Scientist: A tryptophan sits amid the helical binding site of our target, an ESAT-6-like protein from Geodermatophilales.

The target is: MSGGDGVYQTSWAMQTEAASSVSTAIGTMDSQLSDLNTQVNNLIGTWDSDAREAYLARQTQWNGAGDSIKTALQQFVTGLNSSADTASSTESRNVGVVSG

The starting minibinder, with three helices, is: MSAKKLKKILKLAKKAKKLAKKAERIFKKAIKKAKKAKNPEEVLEAFPPNSDSSDEDDESMFNEIKEIAKELKEIVKKLKEIIQ

Folding the sequences together gives this model.
């Protein structure tokens, strides 16, 4: 029956869940990029300098792009969590009990 | 916050998550190719260079990663504007 207040409670819960879901995806993506670097680093120690140079150029491109994705996702999670915290503080008790 | 703003925020979050999962799959594919390589030439073939010229129609994994980064930057901008 209450229309307005239900939106705020749904808002913080949905935003918190979305932030958690994106944060998990950041972690798994970052883990894959790290594993990629580890796999090749284990190999390049035995390579000629020419082959090593060629791969390092590719590795720089991959790491740069992956880092850009991670940074943007982290900024998104930070913003979404801040928005959820604001909504939660407004709707939740104001007596010092941790939210919820 | 209005219901319209909340809907936009959740749509952005869904898109951000899908883009992150797509990047993860691309990295997994690259790892799989790297693990199969036994020498430098095979590793380099598993990670083909992205041409700096007008090779943007090529469906290289690197180009897909760069596009994901671009889309996410736009998504972050939109989120910040909404949640003010």
């Amino acid at each position: 029956m209450s229309g307005g207040d239900g939106v705020y409670q749904t808002s913080w819960a949905m935003q918190t869940e979305a932030a958690s879901s994106v944060s998990t995806a950041i972690g798994t993506m970052d883990s894959q990029l790290s594993d990629l670097n580890t796999q090749v680093n284990n190999l390049i120690g035995t390579w000629d300098s020419d082959a090593r140079e060629a791969y390092l150029a590719r590795q720089t491109q991959w790491n740069g792009a992956g880092d850009s994705i991670k940074t943007a996702l982290q900024q998104f999670v930070t913003g979404l969590n801040s928005s959820a915290d604001t909504a939660s503080s407004t709707e939740s008790r104001n007596v010092g009990v941790v939210s919820g | 916050m209005s219901a319209k703003k909340l809907k936009k925020i959740l749509k952005l979050a869904k898109k951000a998550k899908k883009l992150a999962k797509k990047a993860e799959r691309i990295f997994k594919k690259a790892i799989k190719k790297a693990k199969k390589a036994k020498n430098p030439e095979e590793v380099l073939e598993a990670f083909p260079p992205n041409s700096d010229s007008s090779d943007e129609d090529d469906e290289s994994m690197f180009n897909e990663i760069k596009e994901i980064a671009k889309e996410l930057k736009e998504i972050v901008k939109k989120l910040k504007e909404i949640i003010q």

Colleague: Every structure and outcome here comes from computational prediction, with nothing measured in a lab.

Scientist: Take M1K+F47L in the binder. Terminal M1 only grazes the target, while loop residue F47 rests against target L36, V40 and Y55. Is this mutant predicted to bind worse than the start?

Colleague: No, they're comparable, and the start remains the incumbent. K1 finds no lasting partner. L47 meets target L36 and W62 and keeps the backbone hydrogen bond to R58, suggesting that a smaller hydrophobic side chain can serve here.

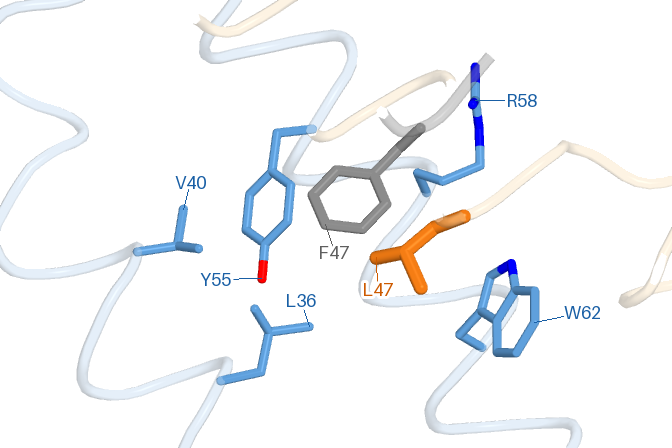
F47L beside target L36, V40, Y55, R58 and W62, with the old side chain gray, the new one orange and target residues blue. Throughout, dashed lines are the polar contacts of just the one model drawn; the text counts only contacts that most of the models share.

Scientist: In the first helix, E24 hydrogen-bonds to target T28 and touches M29. In the third, A69 scarcely reaches target A65, S68 and I69. Is E24M+A69I harmful or helpful to the complex?

Colleague: Helpful, by prediction, so this becomes the incumbent. M24 loses the hydrogen bond but lies along target T28, M29 and Q32, and the new isoleucine settles against all three neighbors. Fuller nonpolar packing probably helps, though neither replacement can take sole credit.

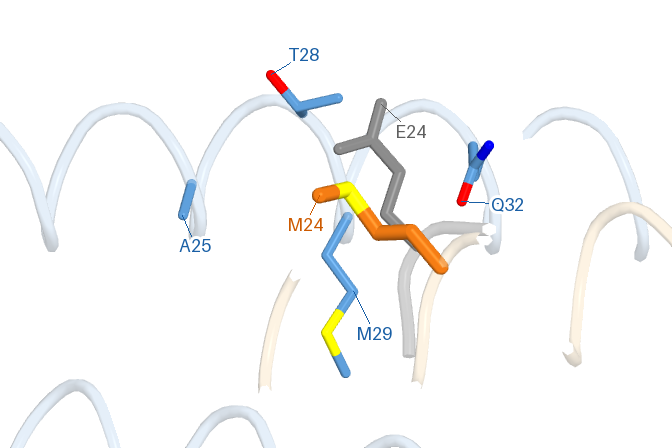
E24M with target A25, T28, M29 and Q32.

Scientist: I9 skims the target from the first helix, and third-helix F62 covers target Q61, W62 and A65. Does I9V+F62Q leave predicted binding intact?

Colleague: No, it impairs it. V9 stays marginal, Q62 holds no steady contact, and binder P48 parts from target W62. Losing the aromatic cover seems the likelier cause.

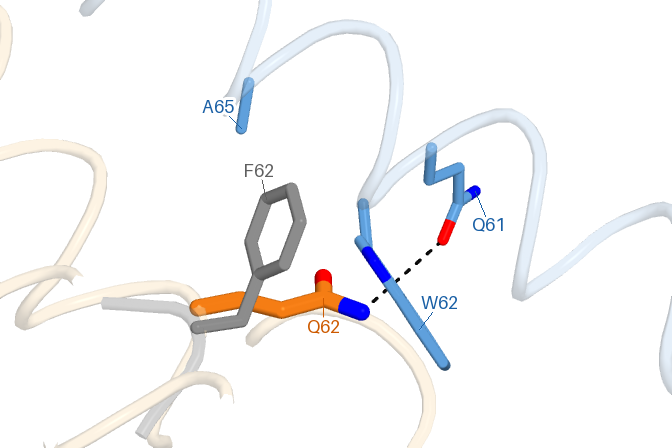
F62Q with target Q61, W62 and A65.

Scientist: On the first helix, L10 touches target M14 and L12 touches target F76. Is it correct that L10D+L12R outperforms the incumbent?

Colleague: Incorrect; it is predicted to underperform badly. D10 still meets M14, but R12 hardly reaches F76. Charges probably suit these nonpolar partners poorly.

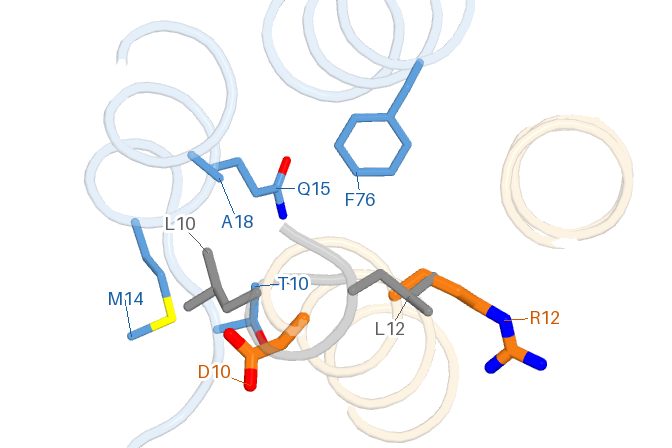
L10D+L12R with target M14, Q15, A18 and F76.

Scientist: First-helix L6 lies against target S11 and Q15. Loop residue P48 rests on target W62 and hydrogen-bonds to it through the backbone. Which way does predicted affinity move with L6Q+P48S?

Colleague: Sharply downward. Q6 gains a hydrogen bond to S11, but S48 lets go of W62, and binder L44 loses its backbone bond to target R58. Proline may hold the loop in shape, although the lost leucine could also matter.

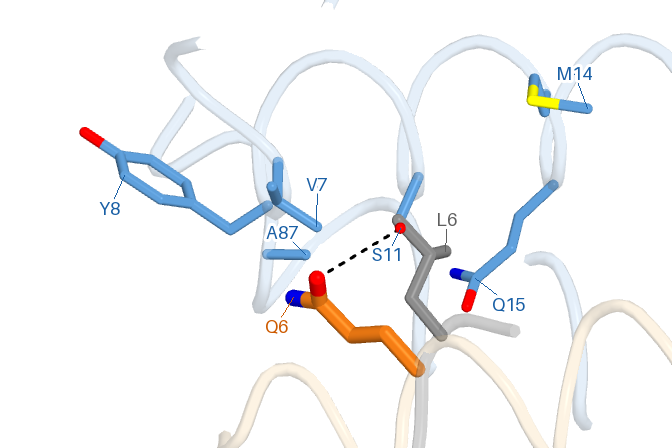
L6Q with target Y8, S11, M14 and Q15.

Scientist: First-helix F27 sits among target M29, L33, W62 and I69, and binder F62 touches the same tryptophan. Is F27N+F62L worse at binding than the incumbent?

Colleague: Yes, far worse in the prediction. N27 contacts only target Q32, L62 merely brushes its neighbors, and binder P48 again leaves W62. The smaller side chains probably cannot fill the space around that tryptophan.

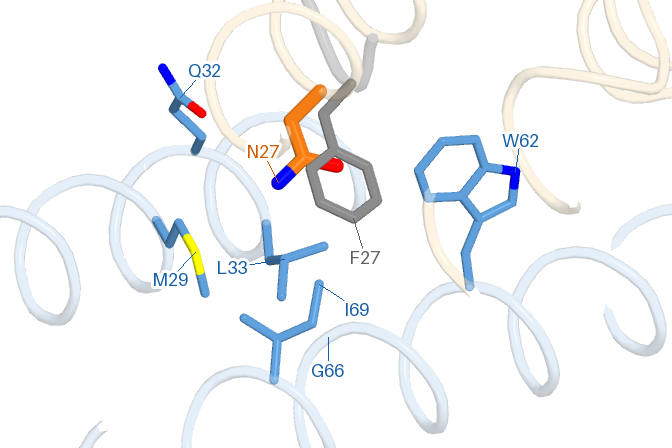
F27N with target M29, Q32, L33, W62 and I69.

Scientist: In the incumbent, M1 touches target Q15, and M24 spans target T28, M29 and Q32. Does M1L+M24K harm or help?

Colleague: It harms the modelled complex. L1 makes only glancing contact, while K24 lies against target A25, T28 and M29. A charge beside M29 may be unwelcome, but the two effects aren't separated.

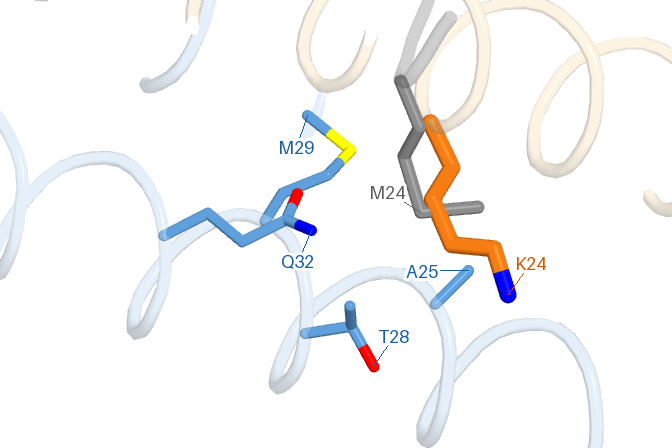
M24K with target A25, T28, M29 and Q32.

Scientist: First-helix K17 hydrogen-bonds to target S21, and third-helix I65 leans on target I69. Does binding stay intact with K17Y+I65V?

Colleague: No, it is expected to weaken. Y17 touches S21 without the hydrogen bond, and the shorter V65 scarcely reaches the target. Either loss could be responsible.

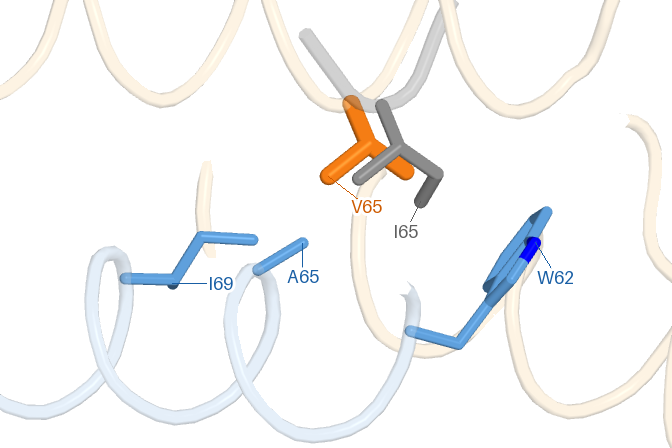
I65V with target W62, A65 and I69.

Scientist: L6E+K17V changes the leucine beside target S11 and Q15 and the lysine bonded to target S21. Would you say it outperforms the incumbent?

Colleague: No, its computed binding falls short. E6 hydrogen-bonds to S11 and V17 touches target S21 and V22, but binder I65 and I68 lose target I69. The new bond apparently cannot offset the losses.

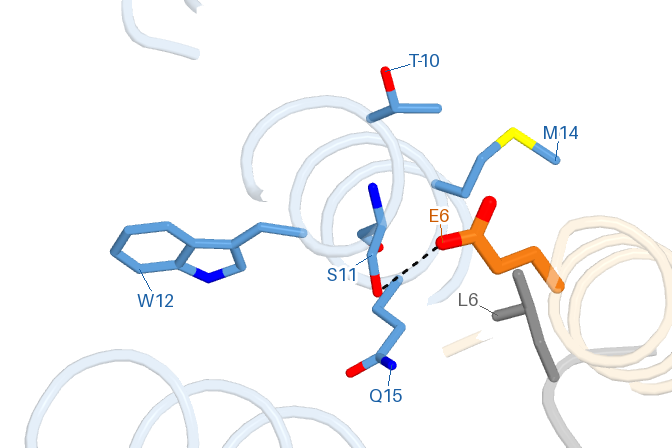
L6E with target S11, W12, M14 and Q15.

Scientist: M24 covers target T28, M29 and Q32, and the loop backbone at N50 hydrogen-bonds to target Q61. Where does predicted affinity go with M24E+N50D?

Colleague: Downward. E24 keeps only T28, and D50 loses the backbone bond. This fits a preference for methionine over charge at binder position 24, though the loop replacement may contribute.

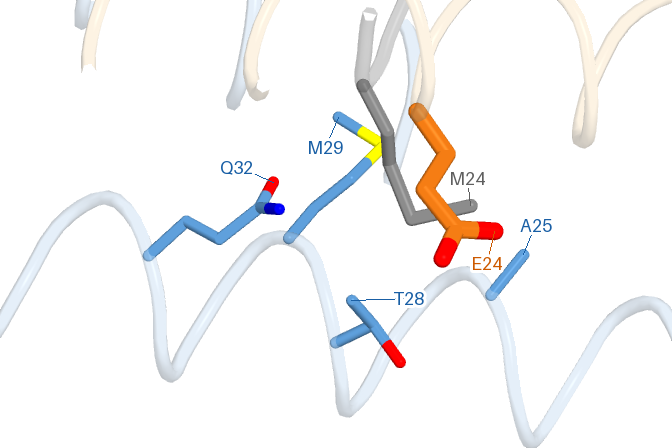
M24E with target A25, T28, M29 and Q32.

Scientist: First-helix I31 touches target L36, and second-helix L44 meets target A54, Y55 and R58. Does the I31V+L44M mutant bind worse?

Colleague: Yes, it is predicted to. M44 keeps the leucine's partners, and V31 keeps L36 and adds target Q32, so local contacts don't explain it. Binder M24 does lose target M29 and Q32, hinting at an indirect effect.

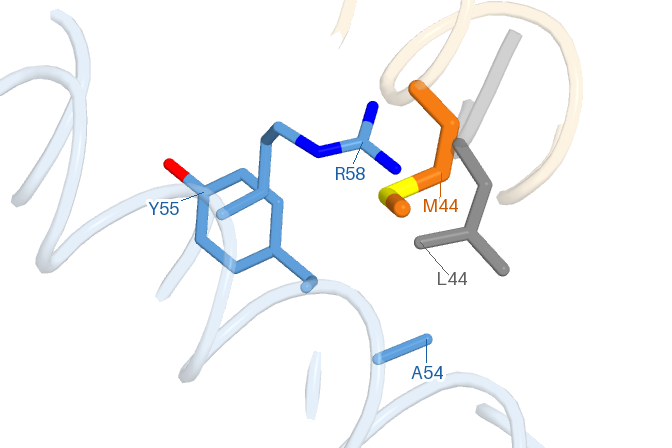
L44M with target A54, Y55 and R58.

Scientist: L10 rests on target M14, and F47 now meets target L36, V40, Y55 and W62. Is L10P+F47Y harmful or helpful?

Colleague: Harmful, as modelled. P10 still touches M14, but proline probably strains the helix. Y47 trades target V40 for Q59 and loses the backbone bond to R58, perhaps to accommodate its hydroxyl.

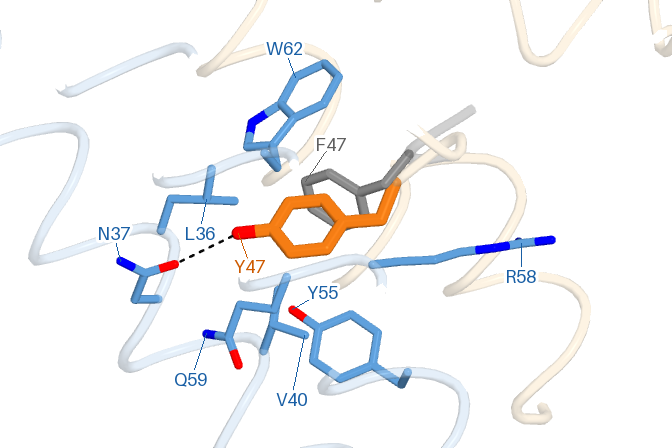
F47Y with target L36, V40, Y55, R58, Q59 and W62.

Scientist: F27 and F47 both touch target W62, along with target L33 and Y55 respectively. Does F27Q+F47I preserve binding?

Colleague: No, predicted binding suffers. Q27 gives up its hydrophobic partners for a hydrogen bond to target Q32. I47 makes the same contacts as the tolerated leucine, so F27Q is the stronger suspect.

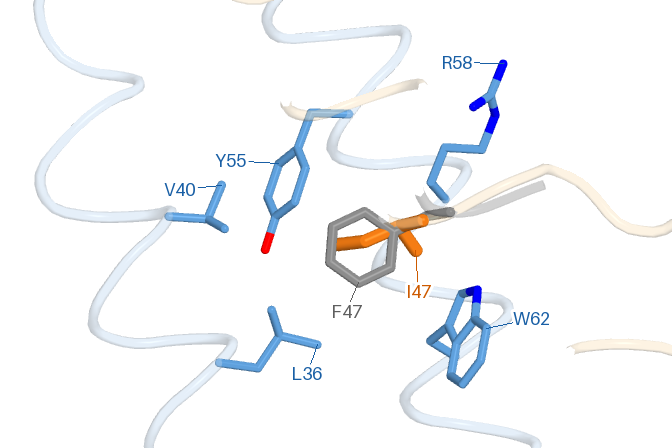
F47I with target L36, V40, Y55, R58 and W62.

Scientist: On the third helix, L72 meets target I69 and L73, and V76 meets target A72, Q75 and F76. Is it fair to say L72P+V76I beats the incumbent?

Colleague: No, it trails far behind in the prediction. I76 keeps the valine's partners, while P72 retains only L73. Proline lacks the backbone hydrogen a helix needs, and a distortion might explain why binder M61 also loses target W62.

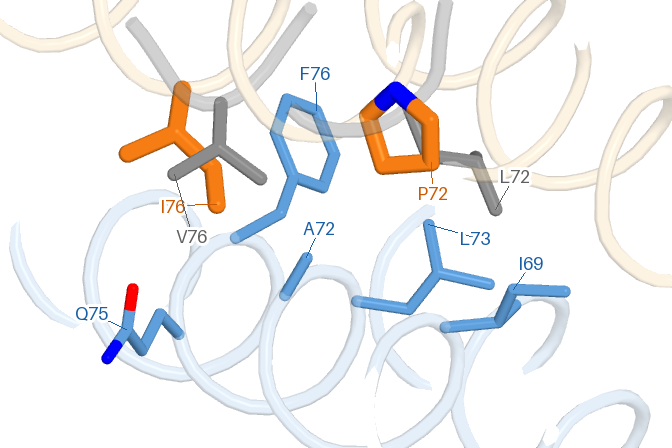
L72P+V76I with target I69, A72, L73, Q75 and F76.

Scientist: Second-helix P40 sits against target W47 and A51, and I65 against target I69. In which direction does P40K+I65L move predicted affinity?

Colleague: Upward, making this the new incumbent. K40 touches target D50, and L65 shifts onto target W62 and A65. Binder M24 also reaches target L33 while leaving T28. Charge attraction and a closer fit around the tryptophan are both plausible, and neither is isolated.

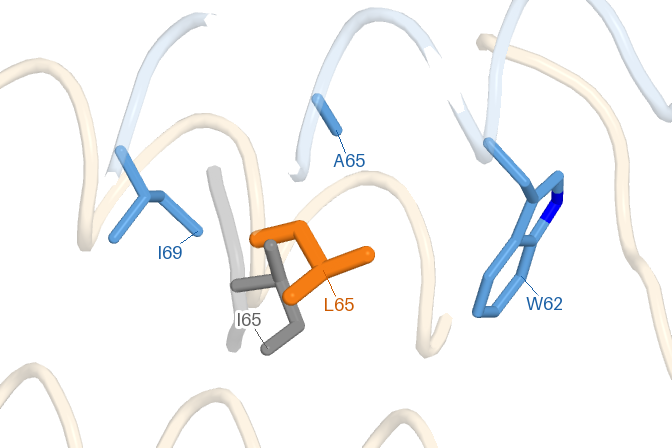
I65L with target W62, A65 and I69.

Scientist: M24 now contacts target M29, Q32 and L33, and F62 still covers target Q61, W62 and A65. Is M24V+F62T a worse binder than this incumbent?

Colleague: Yes, by prediction. V24 falls short of L33, and T62 has no stable partner. Both are probably too small, and their branching near the backbone is less favorable in helices.

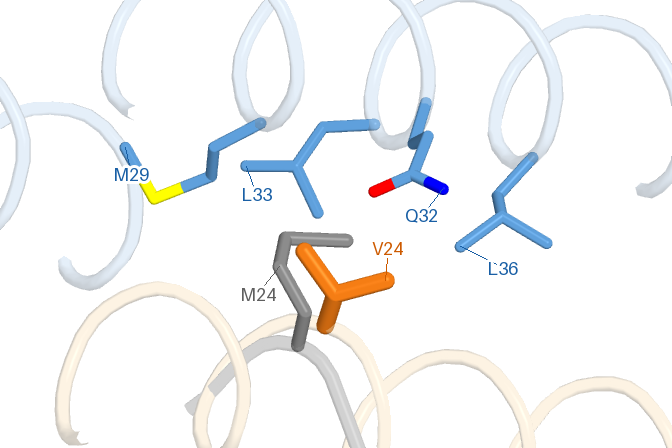
M24V with target M29, Q32, L33 and L36.

Scientist: M1 touches target Q15, and A34, late in the first helix, touches target W47. Does M1L+A34V hurt or help the complex?

Colleague: It is predicted to hurt greatly. L1 only grazes target S11, and V34 leaves W47 for target Q39 and V40. Valine may crowd a tight spot, though both mutants carrying M1L lose ground, so that replacement may share the blame.

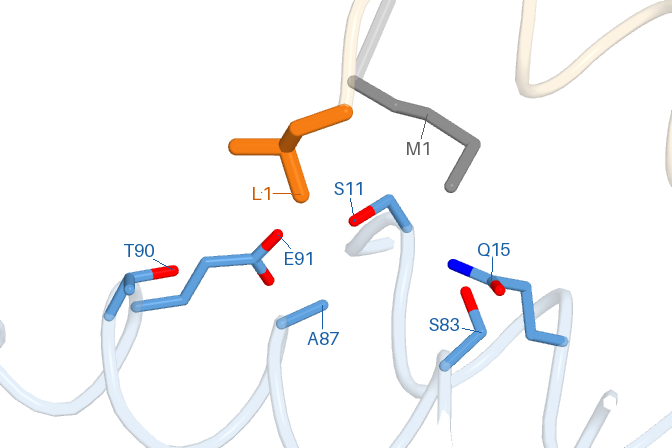
M1L with target S11, Q15, S83 and A87.

Scientist: Which design is best overall?

Colleague: The one carrying E24M+P40K+I65L+A69I. It is predicted to bind far better than the start, with a confidently modelled interface.

Its sequence is: MSAKKLKKILKLAKKAKKLAKKAMRIFKKAIKKAKKAKNKEEVLEAFPPNSDSSDEDDESMFNELKEIIKELKEIVKKLKEIIQ

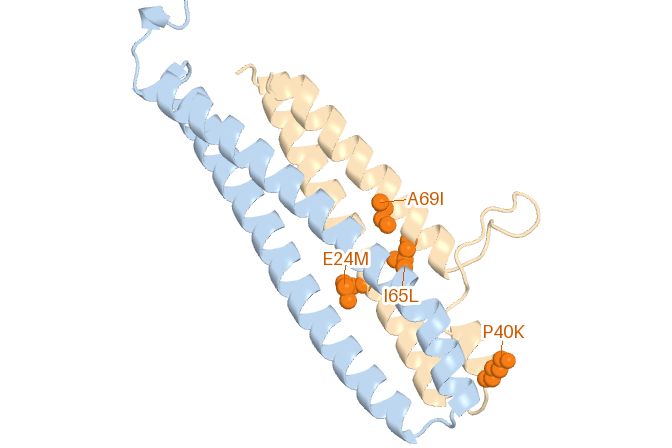
The final complex, with the target pale blue, the binder pale orange and the side chains of E24M+P40K+I65L+A69I as orange spheres.

Scientist: What does this target want from a binder?

Colleague: The predictions favor a long hydrophobic face centered on target W62, though paired replacements make each position's role an inference. Around that tryptophan, they favor phenylalanine at binder positions 27 and 62, proline at 48 and leucine at 65. Position 47 accepts phenylalanine or leucine, with its backbone bonded to target R58.

Farther out, they favor methionine at binder position 24, isoleucine at 69, leucines at 6, 10, 12 and 72, and probably a small residue at 34. Lysines at 17 and 40 suit target S21 and D50.

They argue against shrinking the binder's rings at 27 and 62, putting proline within its long helices, and trading nonpolar packing for charged or polar side chains, even when a new hydrogen bond appears.